Substitutions in a minibinder against a YolD-like protein

A proline, its ring closed back onto its own backbone, sits in a loop at the centre of this site on a YolD-like family protein from Peribacillus. The binder is a helical miniprotein of 91 residues. All structures and outcomes here are computed, with each interface judged from a prediction and none measured.

Target sequence: MINDRGAKKWTSIMLPEHVKLLSAWTEEQKLVEKPVLDEQELERIRILVMDSLNYTLPIRVVYWKDGLFTKRTGIVAKVDELNKLIKLDLLSGETFIPIDSIKSVRI

Starting binder: SEEEKEMAKTLLKILIPILKAYIEIMEKQKKEGKVDVKILKEATKVLFIVAVLLDELDDDEKDEEIERLAKEVEKLKKEAVEKIMKLKRMQ

Co-folded model of the target and the binder:
């Protein structure tokens, strides 16, 4: 942890160029890697996706997209095994979520 | 926004008695061994609205009334899901 109220040496840390570097570091560190799930986690996800499909129940899906986790709530309309996607119907539209990008699902 | 918070409170207050009514109807259907597909479809639509509303309420701004209402709605949602699953298994 940097102490901004420390000795004179810490004054140079407050220069604009140092603030820019720190901000860029923070923004870069927000990006996360695609999740890698074990078999038990994948099975729980499969069960809940199929429950949504079979019982027409809304689920909340957290999935990885472009370095960030995105959250969507909807009802699974289709499981496309050929393309490894699920079609999630939203109140206003639809979205397609790659199965291998899903981090978690809950009802 | 403050307008969105007031709409959320209004929706939560309206959804509570609606959820309770559907739970009661579905419990009666379970006891009688009858499944009314129209009721299941209507309950599912209500659950969809509830799920979306609860998802949007995950924002950082906490209002004590919203938190209380959302907690009650979450409880009722879980009960309704259980009833729907049981009734669909009876089909």
């Amino acid at each position: 942890m940097i102490n901004d109220r420390g000795a004179k040496k810490w004054t140079s840390i407050m220069l604009p160029e140092h603030v820019k570097l720190l901000s860029a570091w923070t923004e870069e560190q927000k990006l996360v890697e695609k999740p890698v799930l074990d078999e038990q986690e994948l099975e729980r996800i499969r069960i809940l996706v199929m429950d949504s499909l079979n019982y027409t129940l809304p689920i909340r899906v957290v999935y990885w997209k472009d370095g960030l986790f995105t959250k969507r709530t909807g009802i699974v309309a289709k499981v496309d095994e050929l393309n490894k996607l699920i079609k999630l119907d939203l109140l206003s539209g639809e979205t397609f979520i790659p199965i291998d990008s899903i981090k978690s699902v809950r009802i | 926004s403050e307008e969105e918070k007031e709409m959320a409170k209004t929706l939560l207050k309206i959804l509570i008695p609606i959820l309770k009514a559907y739970i009661e109807i579905m419990e009666k259907q379970k006891k009688e061994g009858k499944v009314d597909v129209k009721i299941l479809k209507e309950a599912t639509k209500v659950l969809f609205i509830v799920a979306v509303l609860l998802d949007e309420l995950d924002d950082d701004e906490k209002d004590e009334e919203i938190e209380r209402l959302a907690k009650e709605v979450e409880k009722l949602k879980k009960e309704a899901v259980e009833k729907i699953m049981k009734l669909k298994r009876m089909q």

That proline is the target's Pro58. The binder's second helix lies across it and the strand bearing Thr73, Gly74 and Ile75, while its third helix meets the target's Tyr55, Leu57 and Ile107. Substitutions are always in the binder, and each variant is compared with the parent, the best design up to that point.

1. What does Phe48Met do, when this second-helix ring rests on the target's Gly74, Ile75, Leu90 and Leu91? Computed binding is essentially unchanged, and the parent stays. Methionine reaches the same residues, suggesting that a flexible nonpolar chain can stand in for the ring.

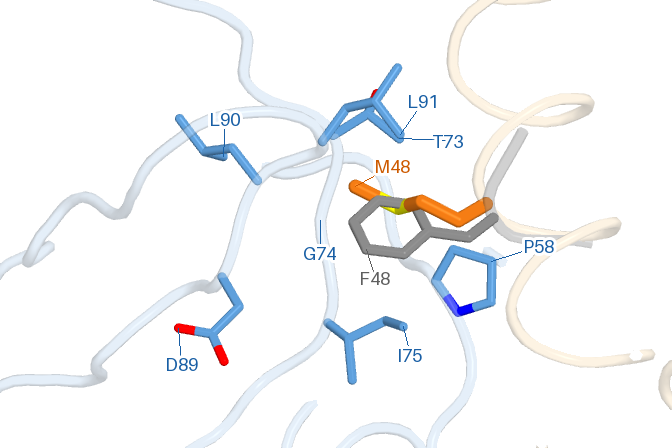
Phe48Met near the target's Gly74, Ile75, Leu90 and Leu91, with the old side chain gray, the new one orange and target residues blue. Dashes in these pictures mark polar contacts in a single prediction; the description keeps to bonds found in a majority of the models.

2. How does Phe48Glu fare on that same nonpolar patch? It underperforms in silico, and the complex cannot be modelled with confidence. A carboxylate here would probably give up water without finding a compensating charge.

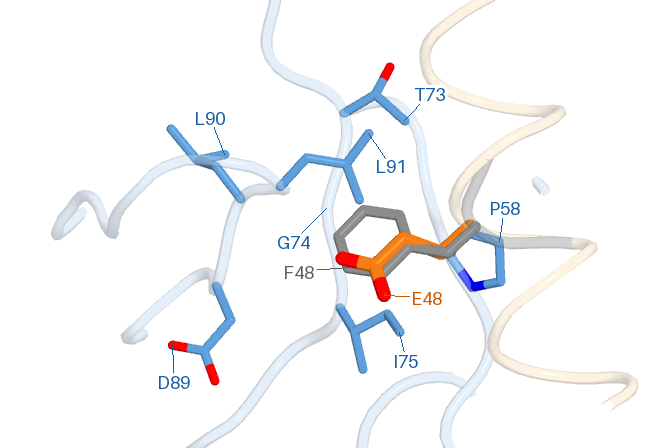
Phe48Glu, laid onto the parent's pose, by the target's Gly74, Ile75 and Leu91.

3. What about Phe48Asp/Asp58Val, which changes both the ring and a loop aspartate paired with the target's Arg60? The predicted effect is negative, with no reliable placement of the binder. Charge on the nonpolar patch and the loss of a salt bridge could each contribute.

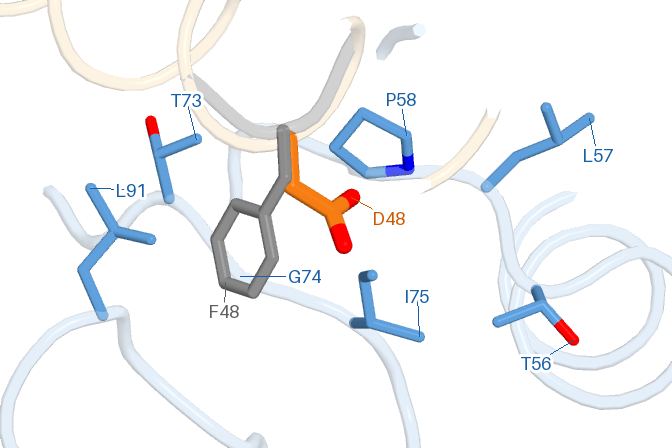
Phe48Asp, laid onto the parent's pose, near the target's Pro58, Ile75 and Leu91.

4. Where does Phe48Ala/Asp55Glu/Lys88Asp lead? Besides the ring, it replaces Asp55, which pairs with the target's Arg60 and Lys71 and hydrogen-bonds to Thr73, and Lys88, which lies against the target's Tyr55. It scores below the parent, and its docking is uncertain. Alanine may leave the patch uncovered, though the other substitutions could also be responsible.

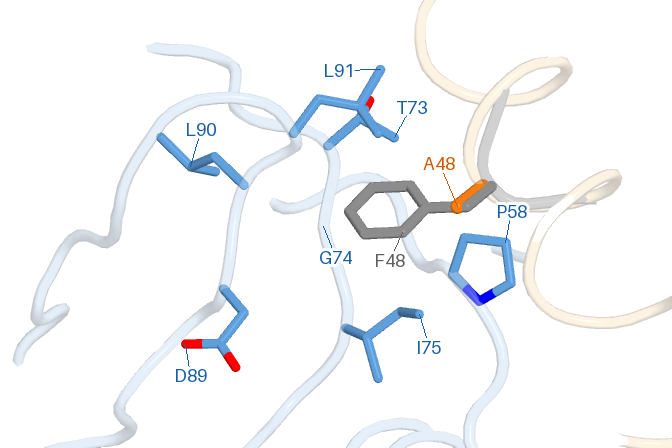
Phe48Ala, laid onto the parent's pose, facing the target's Gly74, Ile75 and Leu91.

5. What follows from Glu3Leu, at a first-helix position with no steady hold on the target? It outperforms the parent in silico and is carried forward. Leucine makes no steady contact either, so the interface does not explain the gain.

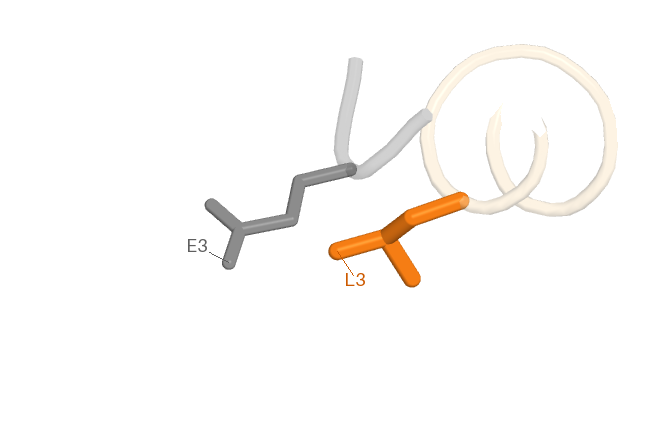
Glu3Leu, with no target residue near enough to draw.

6. And Phe48Leu/Met85Lys/Lys88Tyr, which changes the ring, a methionine lying on the target's Tyr55 and Leu57, and the lysine beside that tyrosine? Computed binding goes up, making this the new parent. Leu48 trades the target's Leu90 for Pro58 and Thr73, keeping the rest of the patch. Lys85 retains methionine's contacts and adds a salt bridge to the target's Asp51, while Tyr88 rests on Tyr55. Elsewhere, binder Thr44 gains a hydrogen bond to target Thr56, and binder Asp59 loses a salt bridge to target Lys71. Better packing and the new charge pair may both help, but their shares cannot be separated.

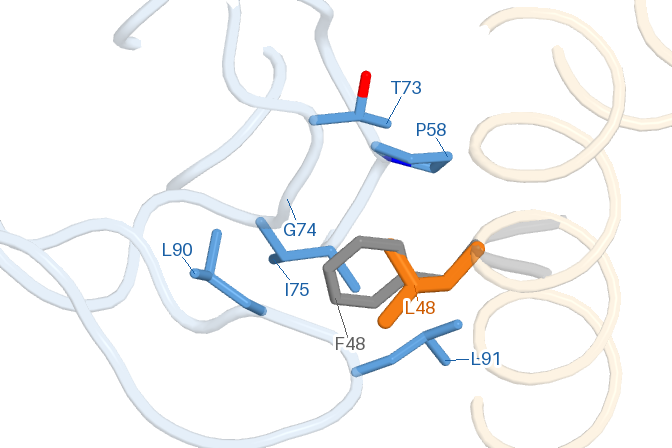
Phe48Leu, with the old binder laid onto the new pose, among the target's Pro58, Thr73, Ile75 and Leu91.

7. What happens with Glu4His/Leu48Val, changing a first-helix residue without steady contacts and the leucine spanning the target's Pro58 to Leu91? It is predicted to weaken binding sharply, and no dependable complex emerges. Valine may be too short to span the patch, although it is not tested alone.

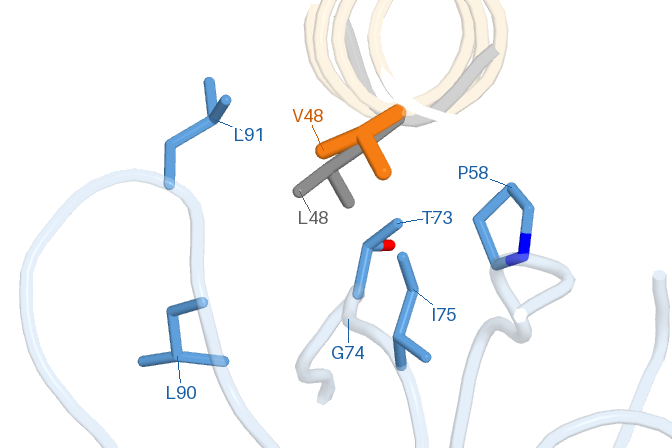
Leu48Val, laid onto the parent's pose, near the target's Pro58, Ile75 and Leu91.

8. How about Glu4Asn/Asp55Asn, altering that same glutamate and the aspartate paired with the target's Arg60? The variant scores far below the parent, with its position unresolved. Asparagine keeps aspartate's size without its charge, so a lost salt bridge is the likelier cause.

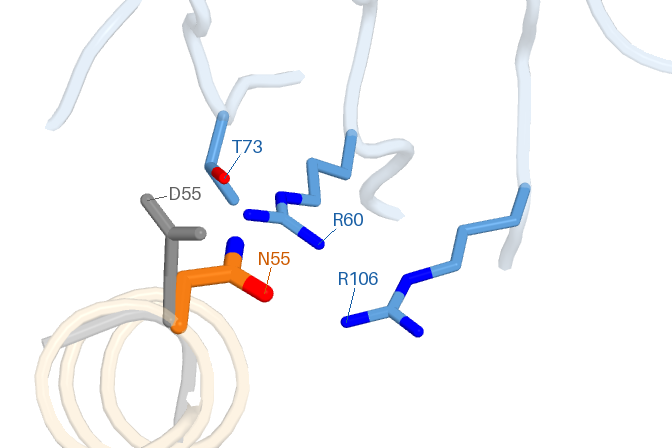
Asp55Asn, laid onto the parent's pose, beside the target's Arg60 and Thr73.

9. What does Leu48Tyr bring to the patch that leucine covers, from the target's Pro58 to Leu91? Computed binding goes down steeply. Tyrosine touches Gly74, Ile75 and Leu91 and hydrogen-bonds to the Leu91 backbone, but leaves Pro58 and Thr73. Binder Thr44 and Val52 also lose target Thr56 and Thr73, respectively. The long, hydroxyl-tipped ring may displace the helix, costing more than its hydrogen bond returns.

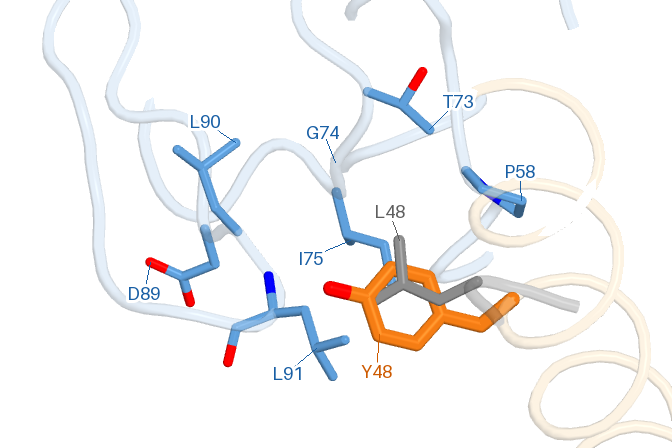
Leu48Tyr near the target's Gly74, Ile75 and Leu91.

10. What comes of Val37Ile/Thr44Ser/Val46Ile in the second helix, where only the threonine steadily engages the target, touching and hydrogen-bonding to Thr56? The predicted effect is positive, and all are kept. Ser44 adds a hydrogen bond to Thr56's backbone, and binder Tyr88 gains one to the same residue. The smaller serine may approach the loop more easily, though the isoleucines, still without steady contacts, could act within the binder.

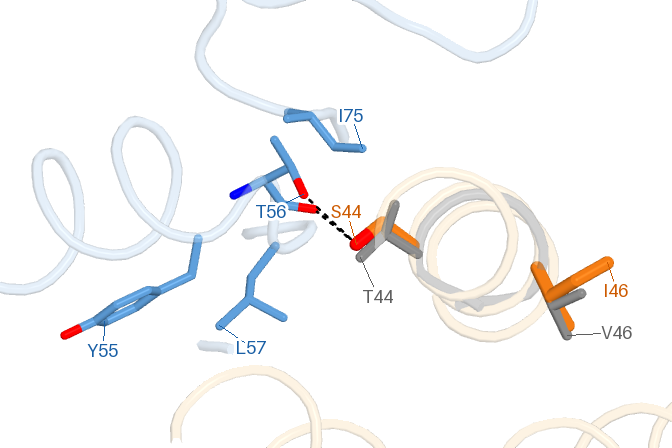
Thr44Ser and Val46Ile, with the target's Tyr55, Thr56, Leu57 and Ile75.

11. What if Ser44Thr/Leu48Phe/Lys85Met restores the original residues, replacing the partners of the target's Thr56, nonpolar patch and Asp51? It underperforms badly in silico. Thr44 only grazes the loop, Phe48 exchanges Pro58 and Thr73 for Leu90, and Met85 cannot pair with Asp51. Binder Tyr88 loses its hydrogen bond, though binder Asp58 regains target Arg60. The replaced residues seem to matter as a group.

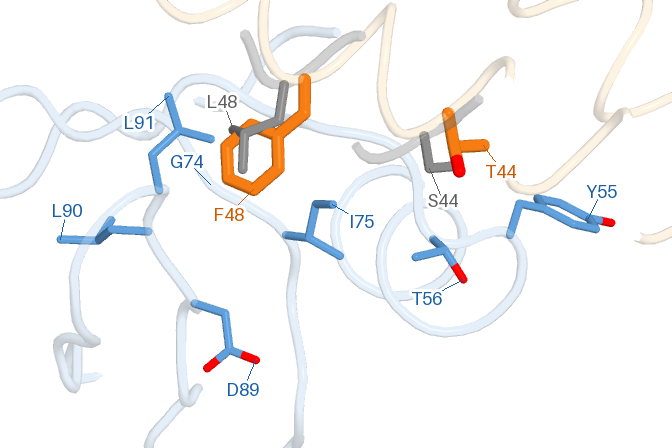
Leu48Phe and Ser44Thr, with the target's Thr56, Ile75, Leu90 and Leu91.

12. How does Lys41Leu/Arg89Lys compare, given that second-helix Lys41 has no steady partner and Arg89 only brushes the target's Tyr55? It scores above the parent and replaces it. Leu41 settles against the target's Thr56, Lys89 stays marginal, and binder Tyr88 loses its hydrogen bond to Thr56. The added nonpolar contact is a plausible source of the gain.

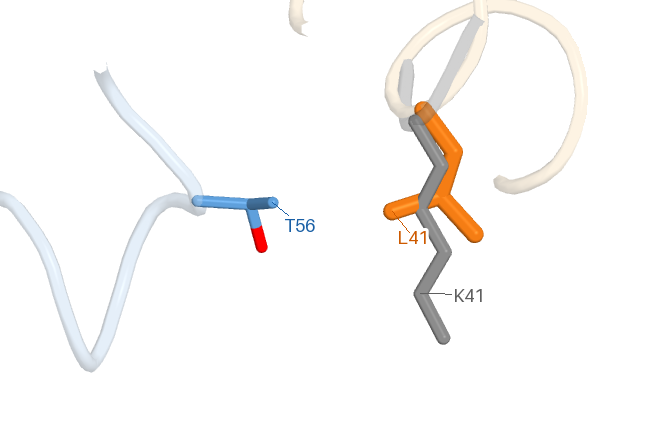
Lys41Leu beside the target's Thr56.

13. What of Leu48Phe/Asp55Glu/Ile84Pro, altering the leucine on the patch, the aspartate holding the target's Arg60 and Thr73, and an isoleucine on its Leu57? The predicted effect is strongly negative, leaving no trustworthy pose. Proline probably disrupts the third helix, and the bulkier ring and longer acid may add to the damage.

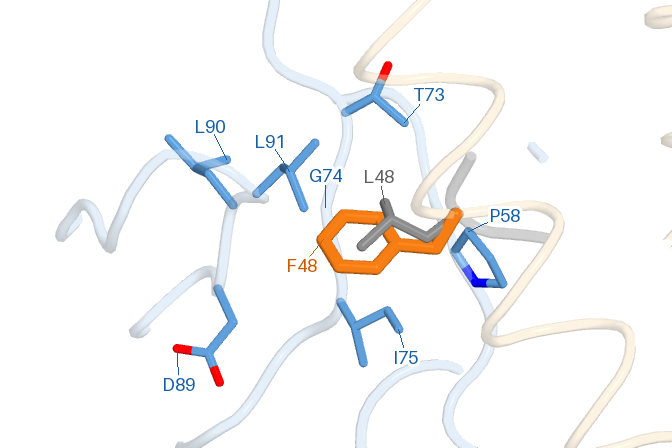
Leu48Phe near the target's Pro58, Ile75, Leu90 and Leu91.

14. What does Ser44Asp/Ala51Arg do, where serine bonds to the target's Thr56 backbone and alanine sits on Pro58? Computed binding goes down markedly, and the arrangement becomes uncertain. Both sites look snug, so larger, charged side chains may not fit.

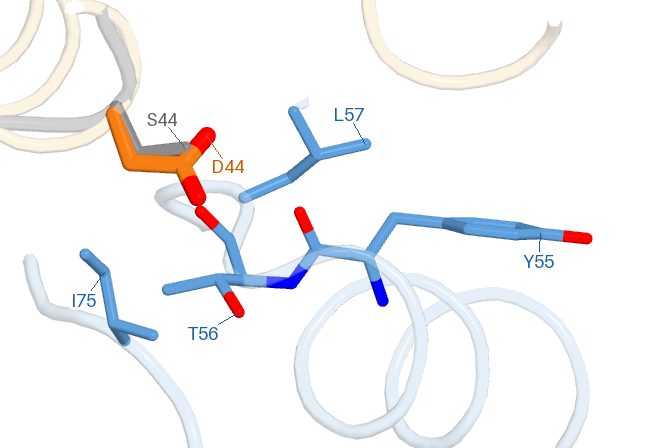
Ser44Asp, laid onto the parent's pose, by the target's Tyr55, Thr56 and Leu57.

15. And Leu48Arg/Asp55Asn/Lys77Tyr, changing the partners of the target's nonpolar patch, Arg60 and Ile107 backbone? This variant scores well below the parent and cannot be placed reliably. It puts charge on the patch and removes the charges suited to the other sites, any of which might suffice.

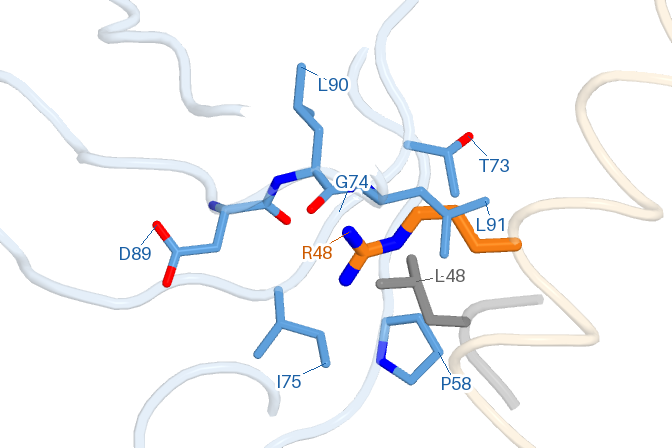
Leu48Arg, laid onto the parent's pose, near the target's Pro58, Ile75 and Leu91.

16. How does Ser44Asn/Val81Thr/Lys89Val turn out, when serine holds the target's Thr56, valine touches Leu57 and Ile107, and lysine skims Tyr55? It is predicted to weaken binding greatly. Asn44 hydrogen-bonds to the target's Tyr55 and Thr56, binder Tyr88 bonds to Thr56 again, and Val89 stays marginal. However, Thr81 loses Ile107 and binder Leu41 leaves Thr56. The extra hydrogen bonds apparently fail to offset the lost packing.

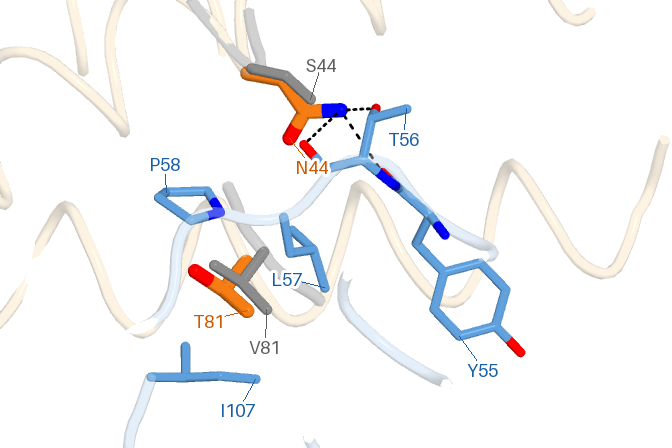
Ser44Asn and Val81Thr, with the target's Tyr55, Thr56, Leu57 and Ile107.

17. What results from Ala51Lys/Lys77Tyr, replacing the methyl on the target's Pro58 and the amine bonded to its Ile107 backbone? It underperforms by a wide margin in silico, without a credible pose. Lysine may crowd the proline, while tyrosine may miss the backbone contact.

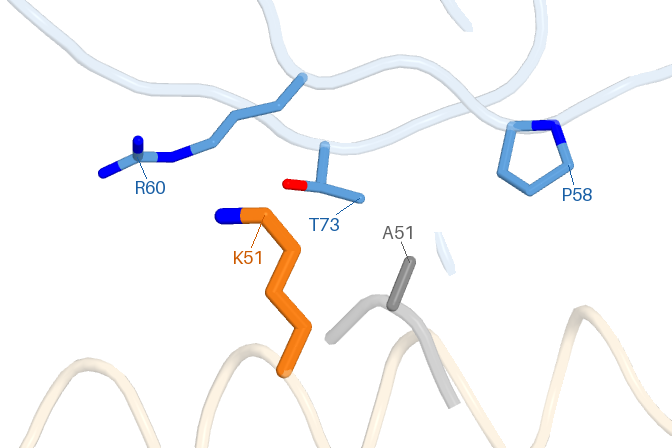
Ala51Lys, laid onto the parent's pose, near the target's Pro58, Arg60 and Thr73.

The best design is variant 12, which scores far above the start and has a confidently predicted interface. It carries Glu3Leu/Val37Ile/Lys41Leu/Thr44Ser/Val46Ile/Phe48Leu/Met85Lys/Lys88Tyr/Arg89Lys.

Final binder: SELEKEMAKTLLKILIPILKAYIEIMEKQKKEGKVDIKILLEASKILLIVAVLLDELDDDEKDEEIERLAKEVEKLKKEAVEKIKKLYKMQ

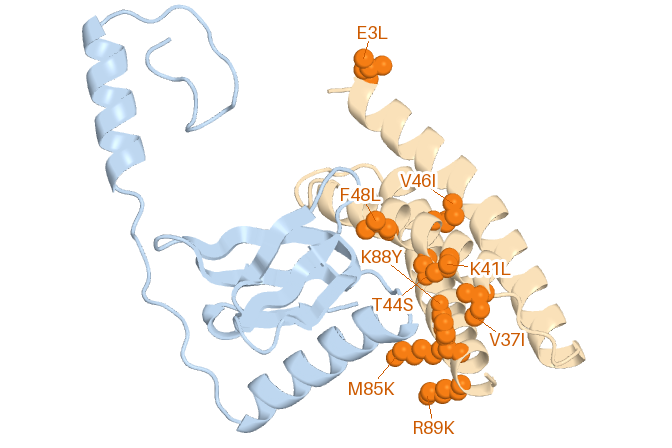
The final complex, target pale blue and binder pale orange, with side chains that differ from the start as orange spheres.

What does this target want? The predictions favor a nonpolar core, with binder Leu48 on the patch around the target's Ile75 and Leu91, Val52 alongside, and Leu47 and a small Ala51 over Pro58. The target's Thr56 suits a small hydrogen-bonding Ser44 with Leu41 nearby, and its Leu57 suits nonpolar residues at 81 and 84. At the edges, they favor binder Asp55 facing the target's Arg60, Lys85 facing Asp51, Tyr88 on Tyr55, and Lys77 at the Ile107 backbone.

They disfavor acid or tyrosine at binder position 48 most directly. On the weaker evidence of combined substitutions, they also disfavor arginine or short side chains there, long charged ones at 51, replacing Asp55 or Lys77, proline in the third helix, and hydrogen bonds gained at the expense of packing.